Redesigning a nanobody against a DUF6894 family protein

The target was a DUF6894 family protein from Devosia, and its sequence was: MPRYFFDIKDDKESSVDSTGIELPNMDAAIREARRALAEMVGESLRDRGNGDIAVRIRDGAEGPVLLEVSLSTTMPDGKPKQK

The binder was a nanobody, numbered here straight along its chain, and the starting sequence was: QVQLVESGGALVQPGGSLRLSCAASGFTRSRFIMRWYRQAPGKEREWVAGMLQGHESKSYEDSVKGRFTISRDDARNTVYLQMNSLKPEDTAVYYCNVQNPRQYWGQGTQVTVSS

Computed backbone of the complex, before any changes:
């Protein structure tokens, strides 16, 4: 099975995955990254974080693949809400 | 605050079995990567096993395949390492690691395999 490396970052820090995990293919890796993002976003929103989270999938061949989520809030005057 | 506490390390004879636990607290139900590492005296810390929360795929270092099994109990927010057919070379301090997105480490639990 190929080995995929999941680098993760949010608005506070980043983490490089030097160990990886074996998965059947890139589609499986993308599914896991999407699940991770969904849960991380849920936690961030519940804790009033800004919601900016990214996962980068590396395998040395097909990658990198980047999945990003961000949240913005537009106030009535059309301007972004400050954090 | 986030904490990881390993338990279950013991002295066992070769061929014996042991189950390690890693109790996580301070995490919400966020998705994360869960791993076990080990460090023998005078050696660098090495990866042993890993899994993603919510996925059945598990990954093992070659020397433990077929002998060790990683698992989890989401209701108890706990990760396990079942170690069977233990060998003297499995002697090490075993560490739990969670990545979300920061990496969090436990304090470790000592496993000693000796006759």
């Amino acid at each position: 099975m190929p080995r995929y490396f999941f680098d993760i970052k949010d608005d506070k820090e980043s983490s490089v995955d030097s160990t990886g995990i074996e998965l059947p293919n890139m589609d499986a890796a993308i599914r896991e990254a999407r699940r991770a993002l969904a849960e991380m976003v849920g936690e961030s929103l519940r804790d009033r974080g800004n919601g900016d989270i990214a996962v980068r999938i590396r395998d040395g061949a097909e990658g990198p693949v980047l999945l990003e989520v961000s949240l913005s809030t537009t106030m009535p005057d059309g301007k972004p809400k400050q954090k | 605050q986030v904490q990881l506490v390993e338990s279950g390390g013991a002295l066992v004879q070769p061929g014996g079995s042991l189950r390690l636990s890693c109790a996580a607290s301070g995490f919400t139900r966020s998705r994360f990567i869960m791993r076990w590492y080990r460090q023998a005296p005078g050696k660098e810390r090495e990866w042993v096993a890993g899994m993603l929360q919510g996925h059945e795929s598990k990954s093992y270092e070659d020397s433990v395949k077929g002998r060790f099994t990683i698992s989890r109990d989401d209701a108890r927010n706990t990760v396990y390492l079942q170690m069977n057919s233990l060998k003297p070379e499995d002697t090490a301090v075993y560490y739990c690691n969670v990545q979300n997105p920061r990496q969090y480490w436990g304090q470790g639990t000592q496993v000693t395999v000796s006759s």

Every structure and every outcome in this talk was computed, with the outcomes read from a modelled interface, and nothing was measured at the bench.

1. The first round made two substitutions in the starting design, R31E and L52R. The binder's Arg31, in the first binding loop (CDR1), had no lasting contact with the target. Its Leu52, in the second loop (CDR2), packed against the target's Ile21 and Glu32. Together, R31E and L52R seemed to hurt, and the predicted loss was large. The template stayed as it was. The model could not place the altered interface reliably, so there were no new contacts to read. One likely problem was the swap of greasy Leu52 for a charged side chain beside Ile21, but the pair was tested together and neither change can be blamed alone.

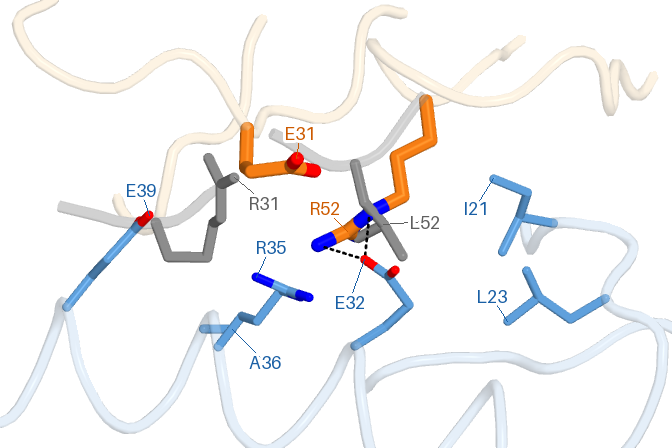
Close-up of R31E and L52R, with the old side chains in gray, the new ones in orange and the target's residues, including Ile21, Glu32 and Glu39, in blue. Here and below, any dashes link polar atoms that lie close in one sampled model; some don't hold up in repeat predictions, and the text doesn't count them.

2. The second round went back to the same template with S30I and L52F. Ser30, in CDR1, hydrogen-bonded to the target's Glu43, and Leu52 was still packing on Ile21 and Glu32. The predicted affinity conferred by S30I and L52F together far exceeded that of the template, so both were carried forward. Ile30 had no steady contact in the new model. Phe52 packed on the target's Phe6, Ile21, Leu23 and Glu32, a wider patch than leucine had covered. Elsewhere, the binder's Ser57 and Tyr104 gained hydrogen bonds to Glu32 and Glu13. The larger aromatic ring at 52 probably suited this greasy patch, though the round did not separate it from the change at 30.

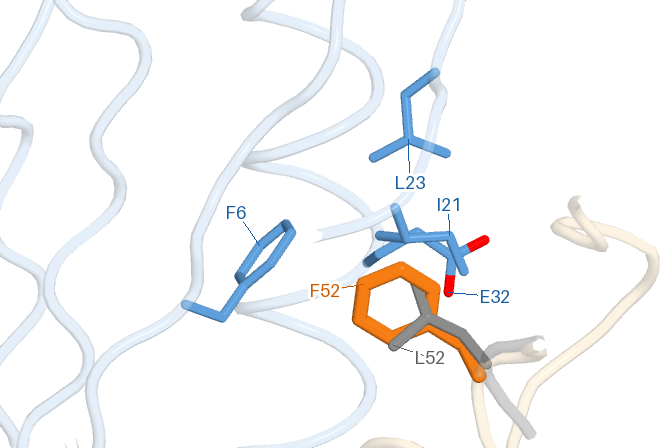
Close-up of L52F beside the target's Phe6, Ile21, Leu23 and Glu32.

3. The third round tried F32L and H55Y. Phe32, in CDR1, packed on the target's Phe6, Ile8, Ala36 and Val55. His55, in CDR2, had no steady contact in this template. If F32L and H55Y were tested together, they should come out far behind the template, by this prediction. Neither was kept. Again the model gave no dependable placement, so the contacts cannot explain the drop. Leucine is greasy like phenylalanine but smaller, and lost contact area is one possibility. The tyrosine at 55 could equally have been at fault.

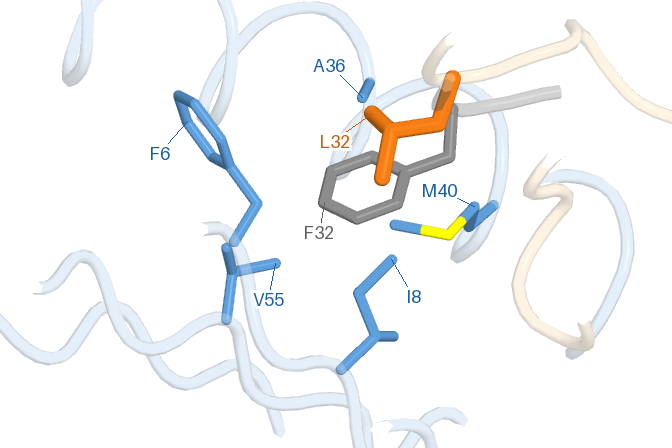
Close-up of F32L near the target's Phe6, Ile8, Ala36, Met40 and Val55.

4. The fourth round combined G54S in CDR2 with P101A in the third loop, CDR3. Gly54 only grazed the target's Glu32 and Arg35. Pro101 packed on Ile8 and Asp10, and its backbone hydrogen-bonded to Ser15. Predicted affinity for the G54S and P101A variant went up, a plain gain, and both substitutions joined the template. Ser54 still made only light contact with the same two residues. Ala101 packed on Asp10 and Glu13, and its backbone now bonded with the backbones of both Ser14 and Ser15. Alanine lacks proline's rigid ring, which may have let the loop settle better there, but the credit is shared between the two changes.

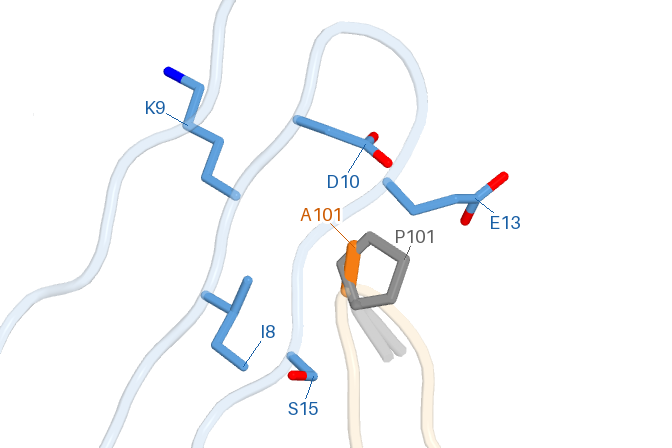
Close-up of P101A near the target's Ile8, Lys9, Asp10, Glu13 and Ser15.

5. The fifth round made one substitution, I33V. The binder's Ile33, in CDR1, packed on the target's Phe6. The I33V change seemed to hurt, a plain predicted loss, and isoleucine stayed in the template. Val33 no longer packed on Phe6 and had only a faint contact with Ile21. The binder's Glu56 picked up a salt bridge with the target's Arg35, which evidently did not make up the difference in the prediction. Valine is one carbon smaller, so it probably filled the space beside Phe6 less well.

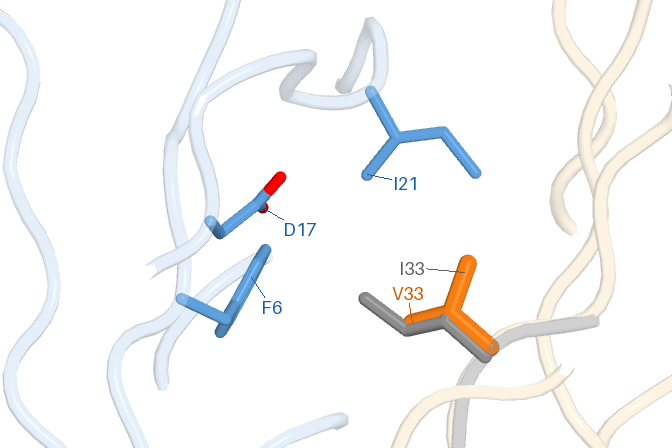
Close-up of I33V near the target's Phe6, Asp17 and Ile21.

6. The sixth round took two neighbors in CDR2, with F52N and Q53H. Phe52 was packing on Phe6, Ile21, Leu23 and Glu32 of the target, while Gln53 just brushed Glu39. The predicted affinity conferred by F52N and Q53H trailed that of the template by a wide margin, and both were dropped. No reliable arrangement of the new side chains came out of the model. The likeliest reason was the loss of a large aromatic side chain from a greasy patch, since asparagine is small and polar. The histidine at 53 may have added to the damage.

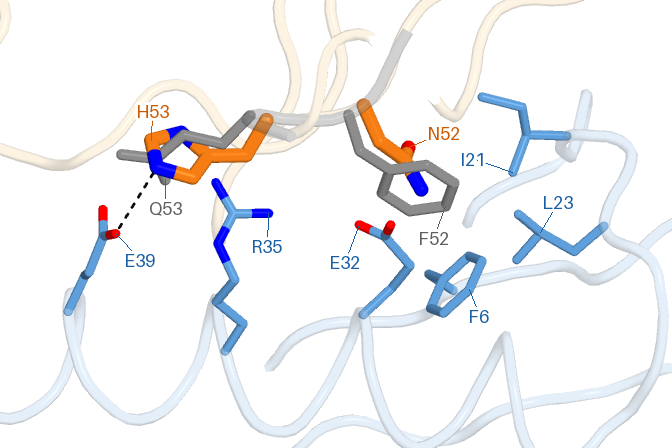
Close-up of F52N and Q53H near the target's Phe6, Ile21, Leu23, Glu32, Arg35 and Glu39.

7. The seventh round paired R35K in CDR1 with S54Y in CDR2. The binder's Arg35 formed a salt bridge with the target's Asp17, packed on Thr19 and hydrogen-bonded to the backbone of Gly20. Ser54 touched Glu32 and Arg35 of the target only lightly. If R35K and S54Y were tested together, they should come out far behind the template, according to the model. The template did not change. Lys35 kept the salt bridge with Asp17 and bonded to Thr19, but the bond to Gly20 was gone. Tyr54 packed on the target's Arg35 and Glu39, and the binder's Ser59 gained a bond to the backbone of Glu22. Lysine keeps the charge but has fewer groups for hydrogen bonding, which may be part of the story. The contacts do not account for so large a drop.

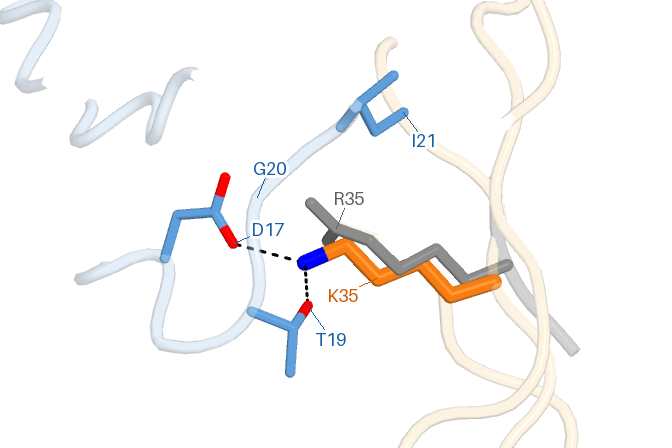
Close-up of R35K near the target's Asp17, Thr19, Gly20 and Ile21.

8. The eighth round returned to position 32 with F32L, this time alongside R102Y in CDR3. Phe32 packed on the target's Phe6, Ile8, Ala36 and Met40. Arg102 packed on Glu13 and held a salt bridge with it. Predicted affinity for the F32L and R102Y variant went down, a plain loss, and neither change was carried forward. Leu32 kept its packing on Phe6, Ile8 and Ala36 but not on Met40. Tyr102 still packed on Glu13 without the salt bridge. A new salt bridge between the binder's Arg29 and Glu39 did not rescue the prediction. Losing the positive charge opposite Glu13 was a reasonable suspect, but the two changes were not separated.

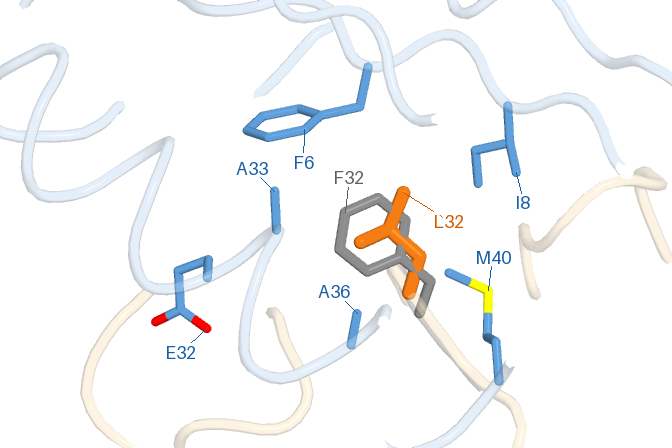
Close-up of F32L near the target's Phe6, Ile8, Glu32, Ala33, Ala36 and Met40.

9. The ninth round tested I30G alone. By now Ile30 was packing on the target's Glu39, Met40 and Glu43. The I30G change seemed to do nothing in the prediction, and the template kept its isoleucine. Gly30, with no side chain to speak of, only skimmed the same three residues. The packing at this spot probably added little to the modelled affinity.

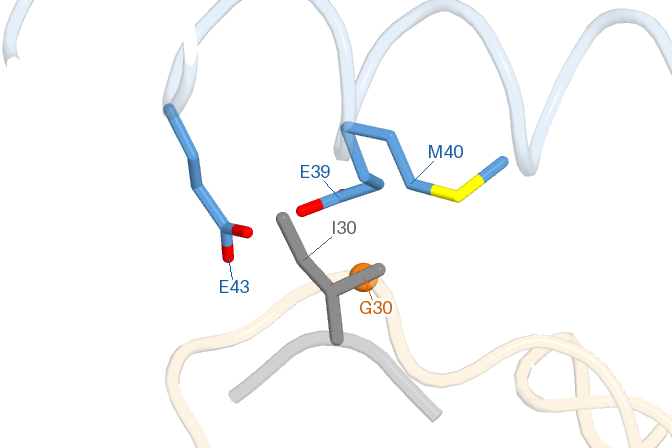
Close-up of I30G near the target's Glu39, Met40 and Glu43.

10. The tenth round was S57G, in CDR2. Ser57 hydrogen-bonded to the target's Glu32. The predicted affinity conferred by S57G equalled that of the template, which was left alone. Gly57 had no steady contact. The binder's Arg29 began packing on Glu43, while its Glu56 now sat close to the like-charged Glu32. The serine's bond to Glu32 was apparently dispensable here.

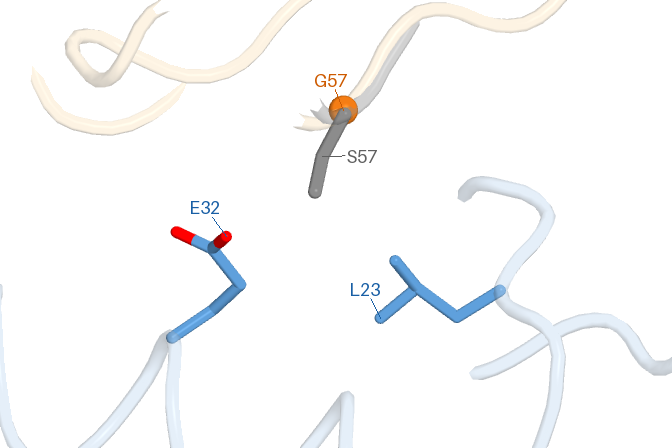
Close-up of S57G near the target's Leu23 and Glu32.

11. The eleventh round was N100D, in CDR3. Asn100 used its backbone to hydrogen-bond to the target's Ser15. If N100D were tested, it should come out level with the template, by this prediction, and asparagine stayed. Asp100 made the same backbone bond, which likely explains the tolerance. Around it, Arg29 and Arg31 of the binder formed salt bridges with Glu39 and Glu43, while Ile30 lost its packing on Glu39 and Met40, and Gln103 lost a bond to the backbone of Val16.

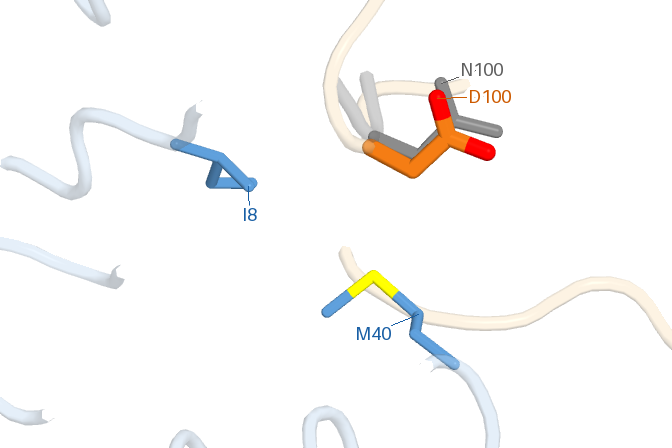
Close-up of N100D near the target's Ile8 and Met40.

12. The twelfth round came back to position 32 with F32I, on its own. Phe32 was packing on Phe6, Ile8, Ala36 and Met40 of the target. Predicted affinity for the F32I variant went up, a plain gain, and Ile32 entered the template. It packed on Ile8, Ala36 and Met40, without the contact to Phe6. Arg29 gained a salt bridge with Asp47, Ser59 bonded to the backbone of Glu22, and Gln99 packed on Ile8. Isoleucine is greasy but less bulky than phenylalanine, and perhaps it let the neighbors settle more closely.

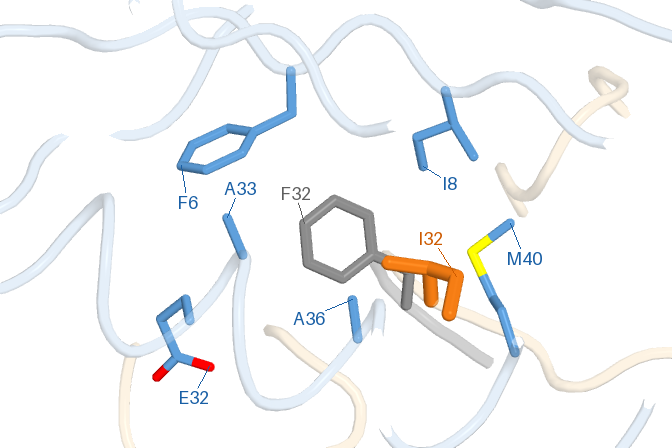
Close-up of F32I near the target's Phe6, Ile8, Glu32, Ala33, Ala36 and Met40.

13. The thirteenth round tried S57Y. Ser57 hydrogen-bonded to Glu32 and packed on it. The S57Y change seemed to do nothing to predicted affinity, and serine was retained. Tyr57 packed on the target's Leu23, Pro24, Ala28 and Glu32 and hydrogen-bonded to its Arg31. Meanwhile, the binder's Arg29 exchanged its salt bridge with Asp47 for one with Asp10, and Glu56 again lay near Glu32. The extra contact from the larger side chain may have been offset by these shifts.

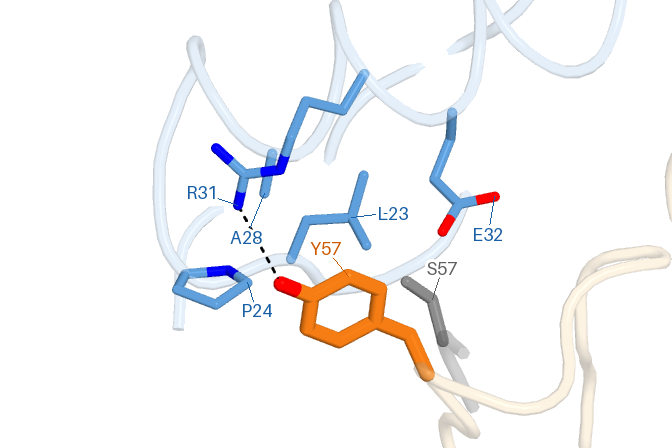
Close-up of S57Y near the target's Leu23, Pro24, Ala28, Arg31 and Glu32.

14. The fourteenth round was I30V. Ile30 packed on the target's Glu39 and Glu43, with a backbone hydrogen bond to Glu43. The predicted affinity conferred by I30V equalled that of the template, and isoleucine stayed. Val30 made the very same contacts. The two side chains are similar in shape and greasiness, so this was probably too small a change to matter.

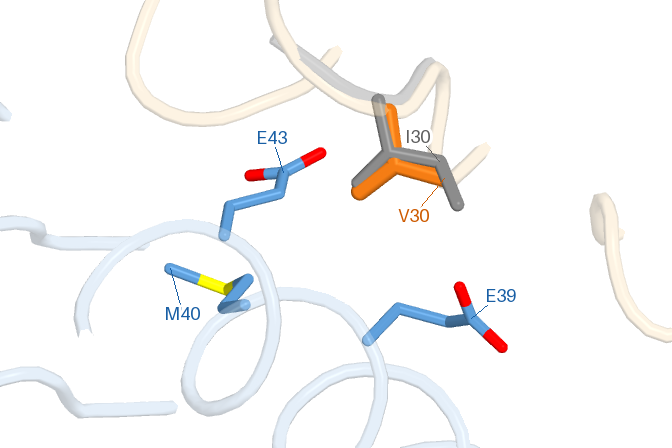
Close-up of I30V near the target's Glu39, Met40 and Glu43.

15. The fifteenth round was Q99W, in CDR3. Gln99 hydrogen-bonded to the backbone of Phe6 and to Ser15, and it packed on Ile8. If Q99W were tested, it should come out far behind the template, the model suggested, so glutamine remained. Trp99 kept the bond to Phe6's backbone and packed on Ile8, Ser15, Val16 and Asp17, but the bond to Ser15 was gone. Nearby, Ala101 lost its packing on Asp10 and its backbone bond with Ser14. Tryptophan's bulk probably disturbed the loop around it.

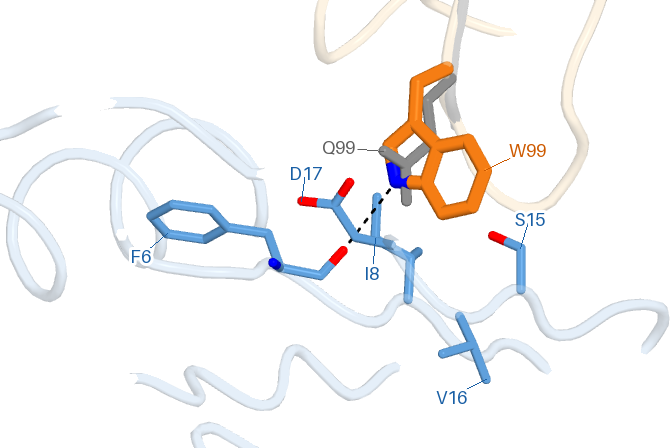
Close-up of Q99W near the target's Phe6, Ile8, Ser15, Val16 and Asp17.

16. The sixteenth round was A101P, which put the starting residue back on its own. Ala101 packed on Asp10 and Glu13, with backbone bonds to the backbones of Ser14 and Ser15. Predicted affinity for the A101P variant went down sharply, and alanine was kept. Pro101 packed on Ile8, Lys9 and Glu13 and kept a backbone bond to Ser15, but not the one with Ser14. The backbone bonds from Ile30 to Glu43 and from Asn100 to Ser15 also disappeared. Proline's rigid ring likely suited this stretch of loop poorly.

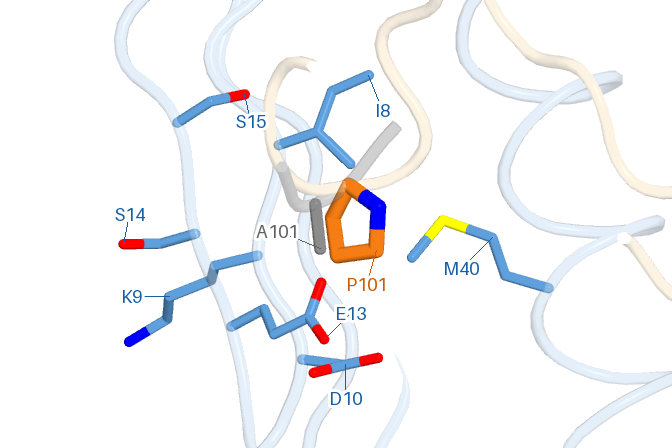
Close-up of A101P near the target's Ile8, Lys9, Asp10, Glu13, Ser14, Ser15 and Met40.

That left the template from the twelfth round as the overall best, predicted to be far better than the start and carrying S30I, F32I, L52F, G54S and P101A: QVQLVESGGALVQPGGSLRLSCAASGFTRIRIIMRWYRQAPGKEREWVAGMFQSHESKSYEDSVKGRFTISRDDARNTVYLQMNSLKPEDTAVYYCNVQNARQYWGQGTQVTVSS

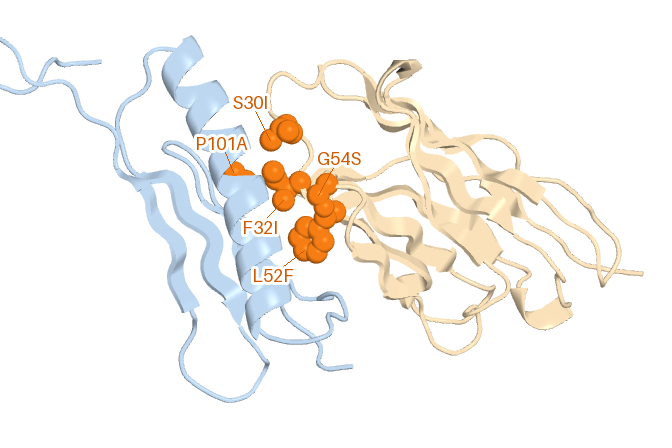
The whole final complex, with the target in pale blue, the binder in pale orange and the side chains that differ from the start shown as orange spheres.

So what does this target want from a binder? The predictions favor a greasy core. At position 52, a large aromatic side chain looks best against Phe6, Ile21 and Leu23, and polar or charged replacements are best avoided, though every test there included a second change. Position 33 favors isoleucine over the smaller valine. Position 32 favors isoleucine over phenylalanine, while leucine was tried only in company and remains unsettled.

Around that core, the predictions favor a CDR3 that lies close to the target's loop. Position 101 wants alanine rather than proline, and position 99 wants glutamine, which can hydrogen-bond without the bulk of tryptophan. The arginines at 35 and 102 pair with the acidic Asp17 and Glu13. Keeping them is the cautious choice, though neither was tested alone.

Positions 30, 57 and 100 tolerated every single substitution tried, so they are places to adjust other properties, not places to expect affinity. The broader lesson is that added contacts did not guarantee a better prediction: Tyr57 touched more of the target and gained nothing, and Trp99 packed on more residues and fared far worse.